Designing a minibinder against a SnoaL-like polyketide cyclase

The target, a SnoaL-like polyketide cyclase from Halobacteria: MATEPQTAKAVVRRYTEEGYNEENPAVIEETVADDVVVHGLHGVDGSLHGSDAYLEWAGDLFRAMPDAEVETESLIAEGDMAAVHWTISGTQEGQLGELPATGESFTMRALAFFRIEDGEIVEKWYNPDELSMLQQLGLTD

The starting binder, 73 residues long: MTLEELKERMESLKQRVNEKFEEKGYKPLSGFAAIMSDGGMEWMERLAESDEEAREEVEKMLDILEEMLDGVR

In silico complex, binder last:
């Protein structure tokens, strides 16, 4: 089937737009599974497990970068899979993990892959362009 | 490109990431480790096998990953 699976694409779009861009943790909770596994998060050693831990991480992000915006450049979905290319921008006004509050702004690309079951994200592989971000924030030397 | 070419490109990219970060004194970031893991690579293979549009998107994603790596100074 060449047609886009409605559930997977709709879930990722809602997660991005209503969850992250509106900084609404209730939407993030609704779109991720209780036992979600997230790989590749900045400041997390290994993988993050469970929606409670993920919502805490997202809350820290919202506090550190209240002006953060996520623009979807492309989004495809096939079966239980979705893949997205984002452009993410923000100003680091608060501490985020080990990164100090610099007051500097950045724009970076990010890739993410999702596995979706029953309308919820059960697994995510996140690869932001962290080196570009760190360079723009003046944190790479 | 073929599925086998995509797999070879991903393995080559993983090696280039390790070499580039070692040269610059940075450790590989968790995002590259995630996407280059067995799970991430398997996911991309499944997507690339599903249809032609999906395979083209995986190719574009690999282009983006290479551009991210080339931007490291």
């Amino acid at each position: 089937m060449a047609t886009e699976p409605q559930t997977a694409k709709a879930v990722v779009r809602r997660y991005t737009e209503e969850g992250y861009n509106e900084e609404n943790p209730a939407v993030i909770e609704e779109t991720v599974a209780d036992d979600v596994v997230v790989h590749g998060l900045h400041g997390v050693d290994g993988s993050l497990h469970g929606s409670d831990a993920y919502l805490e991480w997202a809350g820290d992000l919202f506090r550190a970068m209240p002006d953060a915006e996520v623009e979807t450049e492309s989004l495809i979905a096939e079966g239980d899979m979705a893949a997205v290319h984002w452009t993410i921008s923000g100003t680091q006004e608060g501490q985020l993990g080990e990164l100090p509050a610099t007051g500097e702004s950045f724009t970076m690309r990010a890739l993410a892959f999702f596995r979706i079951e029953d309308g919820e994200i059960v697994e995510k592989w996140y690869n932001p362009d962290e080196l570009s971000m760190l360079q723009q924030l003046g944190l790479t030397d | 490109m073929t599925l086998e070419e995509l797999k070879e490109r991903m393995e080559s990219l993983k090696q280039r990431v390790n070499e580039k970060f070692e040269e610059k004194g940075y450790k590989p970031l968790s995002g590259f480790a995630a996407i280059m893991s067995d799970g991430g690579m398997e996911w991309m293979e499944r997507l690339a096998e599903s249809d032609e549009e999906a395979r083209e998107e995986v190719e574009k994603m690999l282009d983006i990953l290479e551009e991210m790596l080339d931007g490291v100074r």

The site lies mainly on the target's strands, where I76, M81, L111, F113 and W125 offer a hydrophobic surface alongside charged E78 and R109. The binder covers it with helices 2, 3 and 4 and nearby loops. All structures and outcomes here are computed predictions, not laboratory measurements. Each mutant is compared with the reference, the best design so far, initially the starting binder.

What does E67D do in the binder's helix 4? Result: the mutant ranks about the same, and the reference stays. Both acids form a salt bridge with target R109, which apparently tolerates the shorter reach.

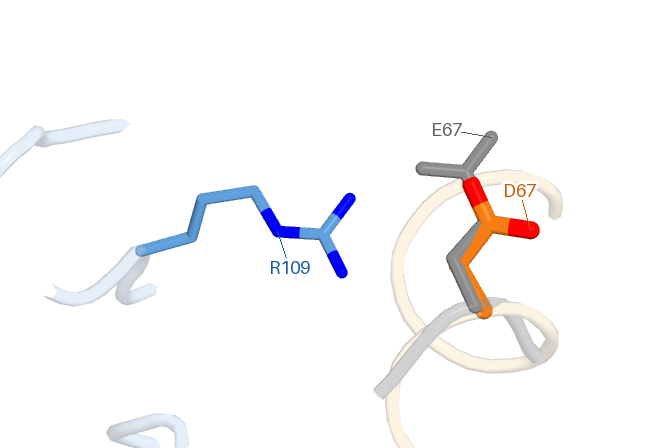
E67D beside target R109, with the old side chain gray, the new one orange and target residues blue. Here and below, any dashes link polar atoms that lie close in one sampled model; the text goes by what most predictions agree on, which may be fewer bonds.

What about Y26W and G39W in loops, with M68W in helix 4? Result: together they rank worse. Position 26 has no lasting target contact either way. W39 packs against target M81 and W125, and W68 extends methionine's contacts with target R109 and D129 to neighbors including L111. But binder W43 loses a hydrogen bond to target F114's backbone, and binder R46 its salt bridge to target D80. The added bulk may disturb the fit, though no single edit can be blamed.

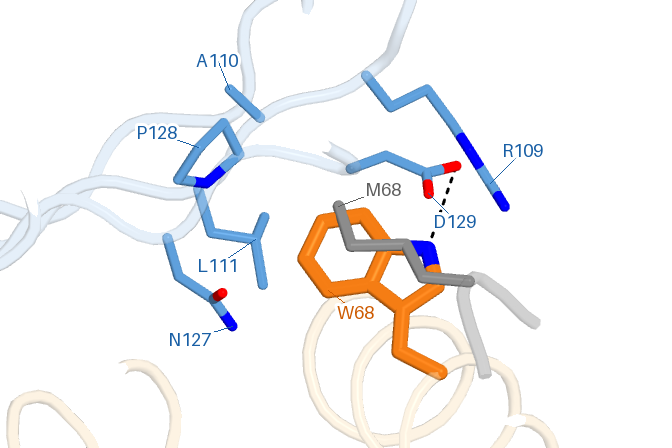
M68W with target R109, A110, L111, N127, P128 and D129.

How does the loop edit L29I fare? Result: the ranking is essentially unchanged. Leucine rests on target E130, while isoleucine only grazes E130 and L131, suggesting that this packing contributes little.

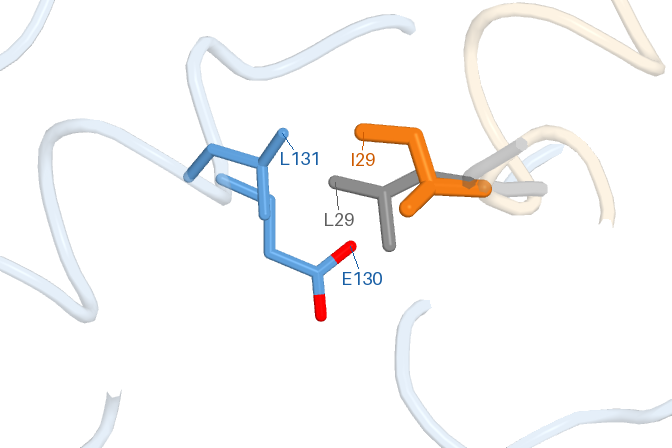
L29I with target E130 and L131.

And F32L in helix 2? Result: it ranks level with the reference. Phenylalanine hardly reaches target N127, whereas L32 hydrogen-bonds to it through the backbone. Other contacts come and go, and the ring seems dispensable.

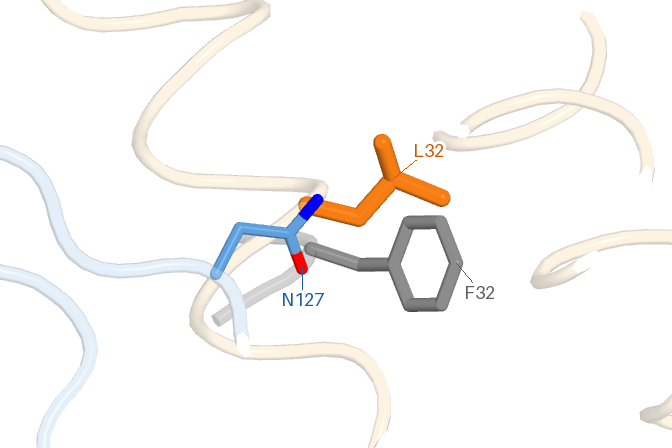
F32L beside target N127.

What happens with W43M in helix 3? Result: the edit is predicted to stabilize the complex, and this mutant becomes the reference. Methionine keeps tryptophan's packing on target M81, F113 and W125, while giving up A82, A83 and a hydrogen bond to the F114 backbone. A flexible hydrophobic chain may settle here more easily than a rigid double ring.

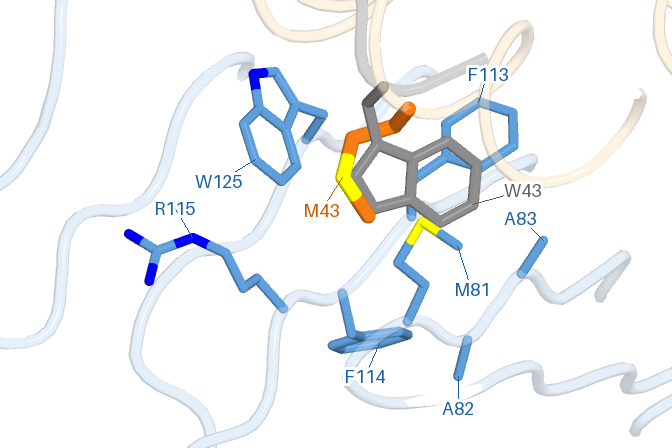
W43M among target residues including M81, F113 and W125.

What if G31W and I35T in helix 2 accompany L47Y in helix 3? Result: the mutant ranks far worse. W31 only brushes target N127, and T35 loses isoleucine's packing on target L111, F113 and N127. Y47 meets target I76 in place of leucine's E78, M81 and F113. The whole binder shifts, plausibly from added bulk and lost hydrophobic contact, but the edits cannot be judged separately.

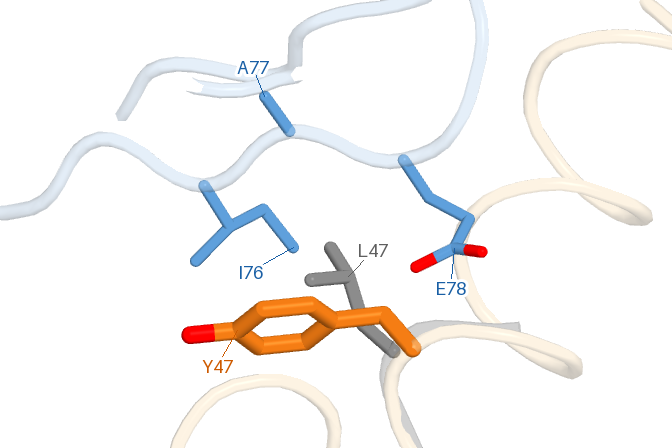
L47Y with target I76, A77 and E78, the old binder overlaid on the new pose.

What does G40M do in the binder's helix 3? Result: it ranks better and joins W43M in the reference. Glycine scarcely touches target W125, while methionine packs on F113, W125 and N127, probably filling vacant space beside the aromatic rings. Binder S30 and G31 gain hydrogen bonds to target E130 and N127, respectively, although binder I35 loses some packing.

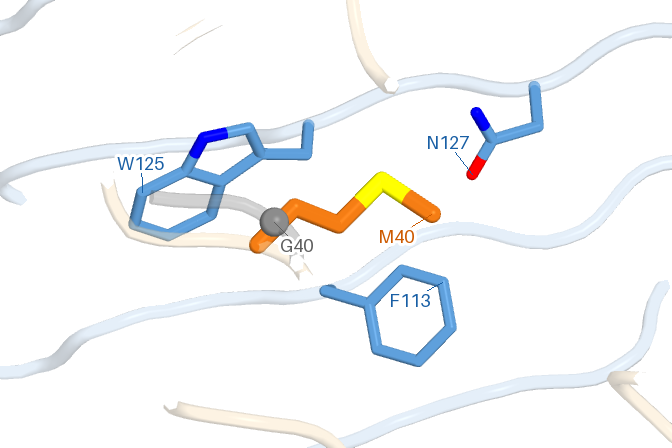
G40M with target F113, W125 and N127.

How about R9K in helix 1? Result: the ranking holds steady. Neither residue makes sustained contact with the target, and the positive charge is preserved.

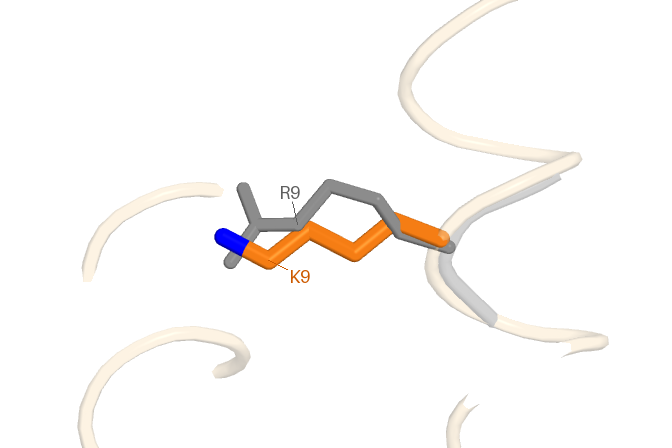
R9K, with no target residue near enough to draw.

What comes of M43Y in helix 3? Result: this edit is predicted to destabilize the complex. Tyrosine adds a hydrogen bond to target R115 and retains M81 and W125, but loses the packing on F113 and F114 that methionine has in the current reference. With both tryptophan and tyrosine ranking below methionine, flexibility seems more useful here than an aromatic ring.

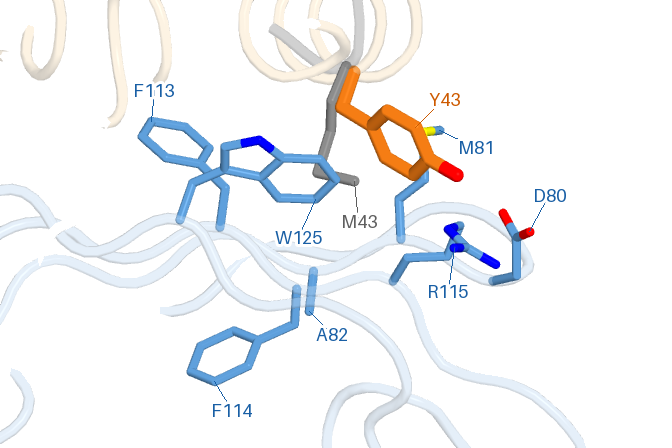
M43Y among target residues including F113, F114, R115 and W125.

What about I64V in helix 4? Result: the mutant ranks about even with the reference. The shorter valine lets go of target H85 but still packs on R109 and L111, which appears sufficient.

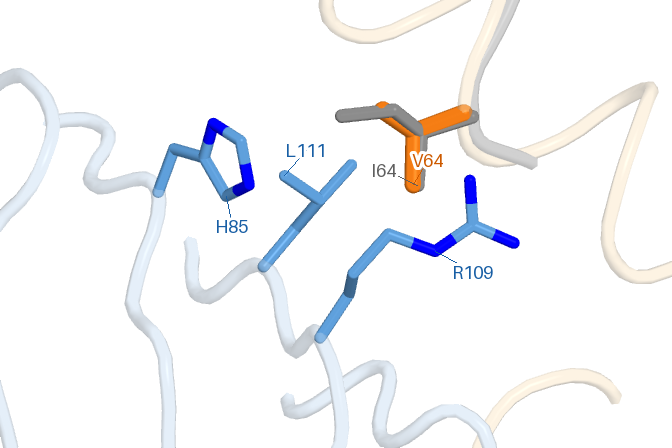
I64V with target H85, R109 and L111.

How does G39L fare in the loop before helix 3? Result: it ranks worse. Leucine packs on target W125, which glycine only skims. However, binder D38 loses its backbone hydrogen bond to W125, binder S37 leaves target H39, and binder M40 leaves target N127. Glycine may permit a loop shape that leucine disfavors.

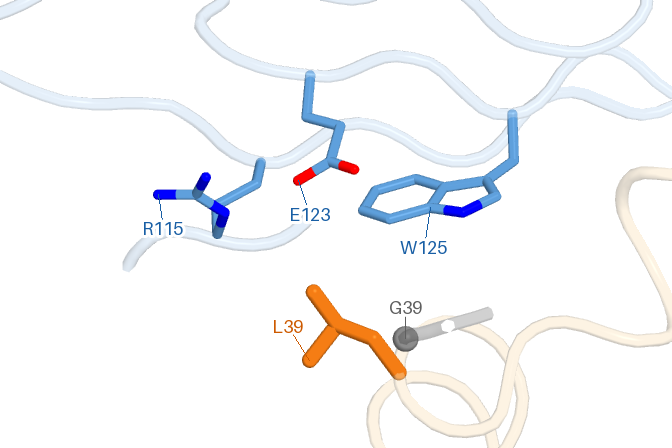
G39L with target R115, E123 and W125.

What if we combine L29R in a loop, R46V in helix 3 and E57M in helix 4? Result: the trio is predicted to destabilize the complex greatly. R29 trades packing for a salt bridge with target E130, while V46 keeps target M81 but forfeits the bridge to D80. M57 spreads onto target L75, V84 and H85 but loses glutamate's hydrogen bond to S74. Binder S30 and G31 also lose hydrogen bonds. These polar losses may outweigh the gains, though no edit's share is isolated.

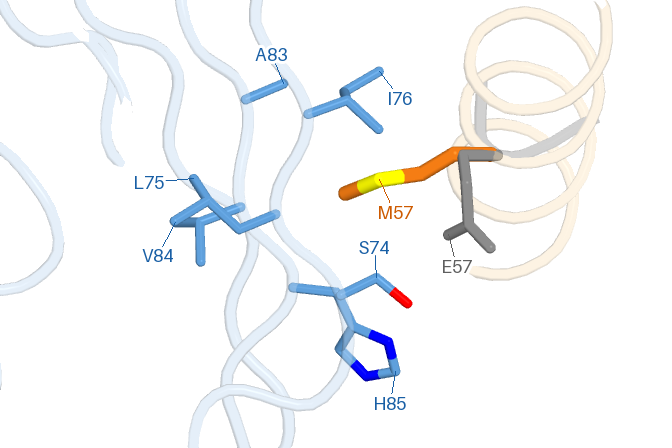
E57M among target residues including S74, L75, V84 and H85.

What does M61D do in helix 4? Result: the ranking barely moves, so methionine stays. Aspartate still touches target L111 and F113 but loses A83 and V84. A charge against hydrophobic residues is usually costly, and the contacts do not explain this tolerance.

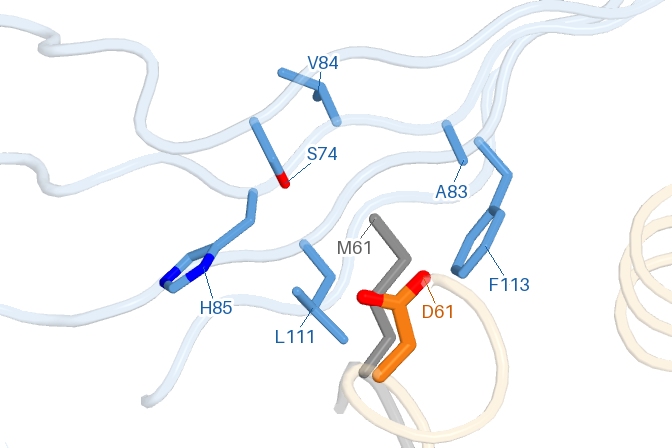
M61D among target residues including A83, V84, L111 and F113.

And the loop edits Y26E and S30G, with R46E in helix 3? Result: the mutant ranks better, and all three enter the reference. Position 26 remains without steady contact. G30 gives up serine's hydrogen bonds to target G40 and E130, and E46 keeps target M81 but loses the salt bridge to D80. These losses do not account for the improvement, and no edit can be credited alone.

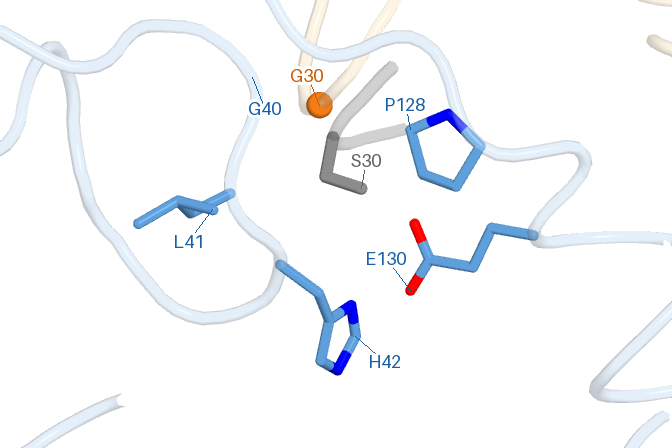
S30G with target G40, L41, H42, P128 and E130.

What happens with G39V in the binder's loop? Result: valine is predicted to destabilize the complex. Like leucine, it presses on target W125 while binder D38's backbone hydrogen bond to that residue disappears. Binder A34 and S37 both lose target H39, again suggesting a disturbed loop.

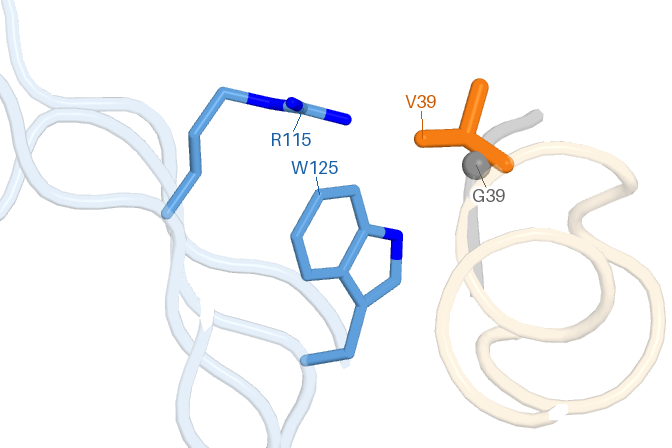
G39V with target R115 and W125.

What about the loop edit G39A, with M36D in helix 2 and A54N in helix 4? Result: the combination ranks worse. Position 36 has no persistent contact before or after. N54 turns a glancing touch on target I76 into packing and hydrogen-bonds to the A77 backbone. A39 packs on target W125, but binder S37 and D38 lose the same contacts as with leucine and valine. This casts suspicion on G39A without isolating it.

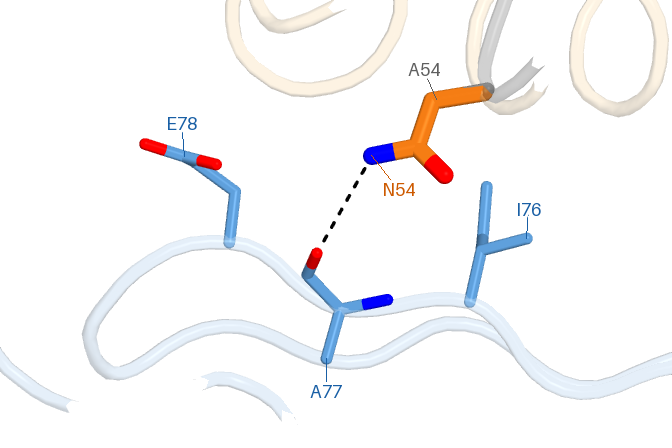
A54N with target I76, A77 and E78.

The best design overall carries Y26E, S30G, G40M, W43M and R46E. It ranks far better than the start, and its interface is predicted with confidence.

Its sequence: MTLEELKERMESLKQRVNEKFEEKGEKPLGGFAAIMSDGMMEMMEELAESDEEAREEVEKMLDILEEMLDGVR

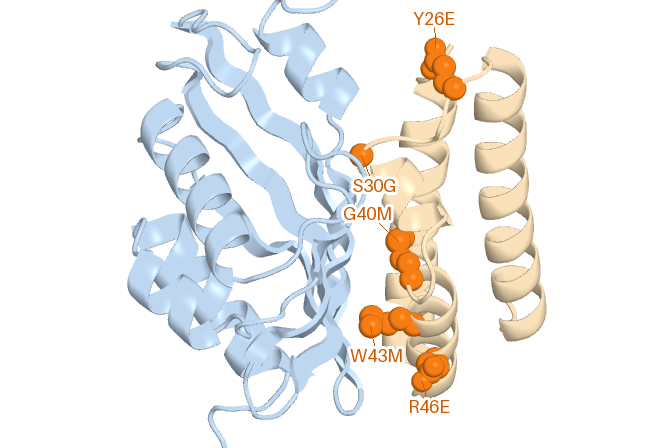
The final complex, with the target pale blue, the binder pale orange and side chains changed from the start as orange spheres.

What, then, does this target want? The predictions favor flexible hydrophobic side chains on its M81, F113 and W125 patch, supplied by binder methionines 40 and 43, each supported by a single edit. Binder L47, M61, I64 and L65 extend the packing across target I76 and L111, though 61 tolerates aspartate and 64 valine. Among the polar contacts, either acid at binder 67 pairs with target R109, binder E57 hydrogen-bonds to target S74, and the backbones of binder G31 and D38 engage target N127 and W125.

The predictions also favor keeping glycine at binder 39, since every mutant that replaces it ranks worse, and avoiding tryptophan or tyrosine at 43. Throughout, they argue against judging a new contact without asking what its neighbors lose.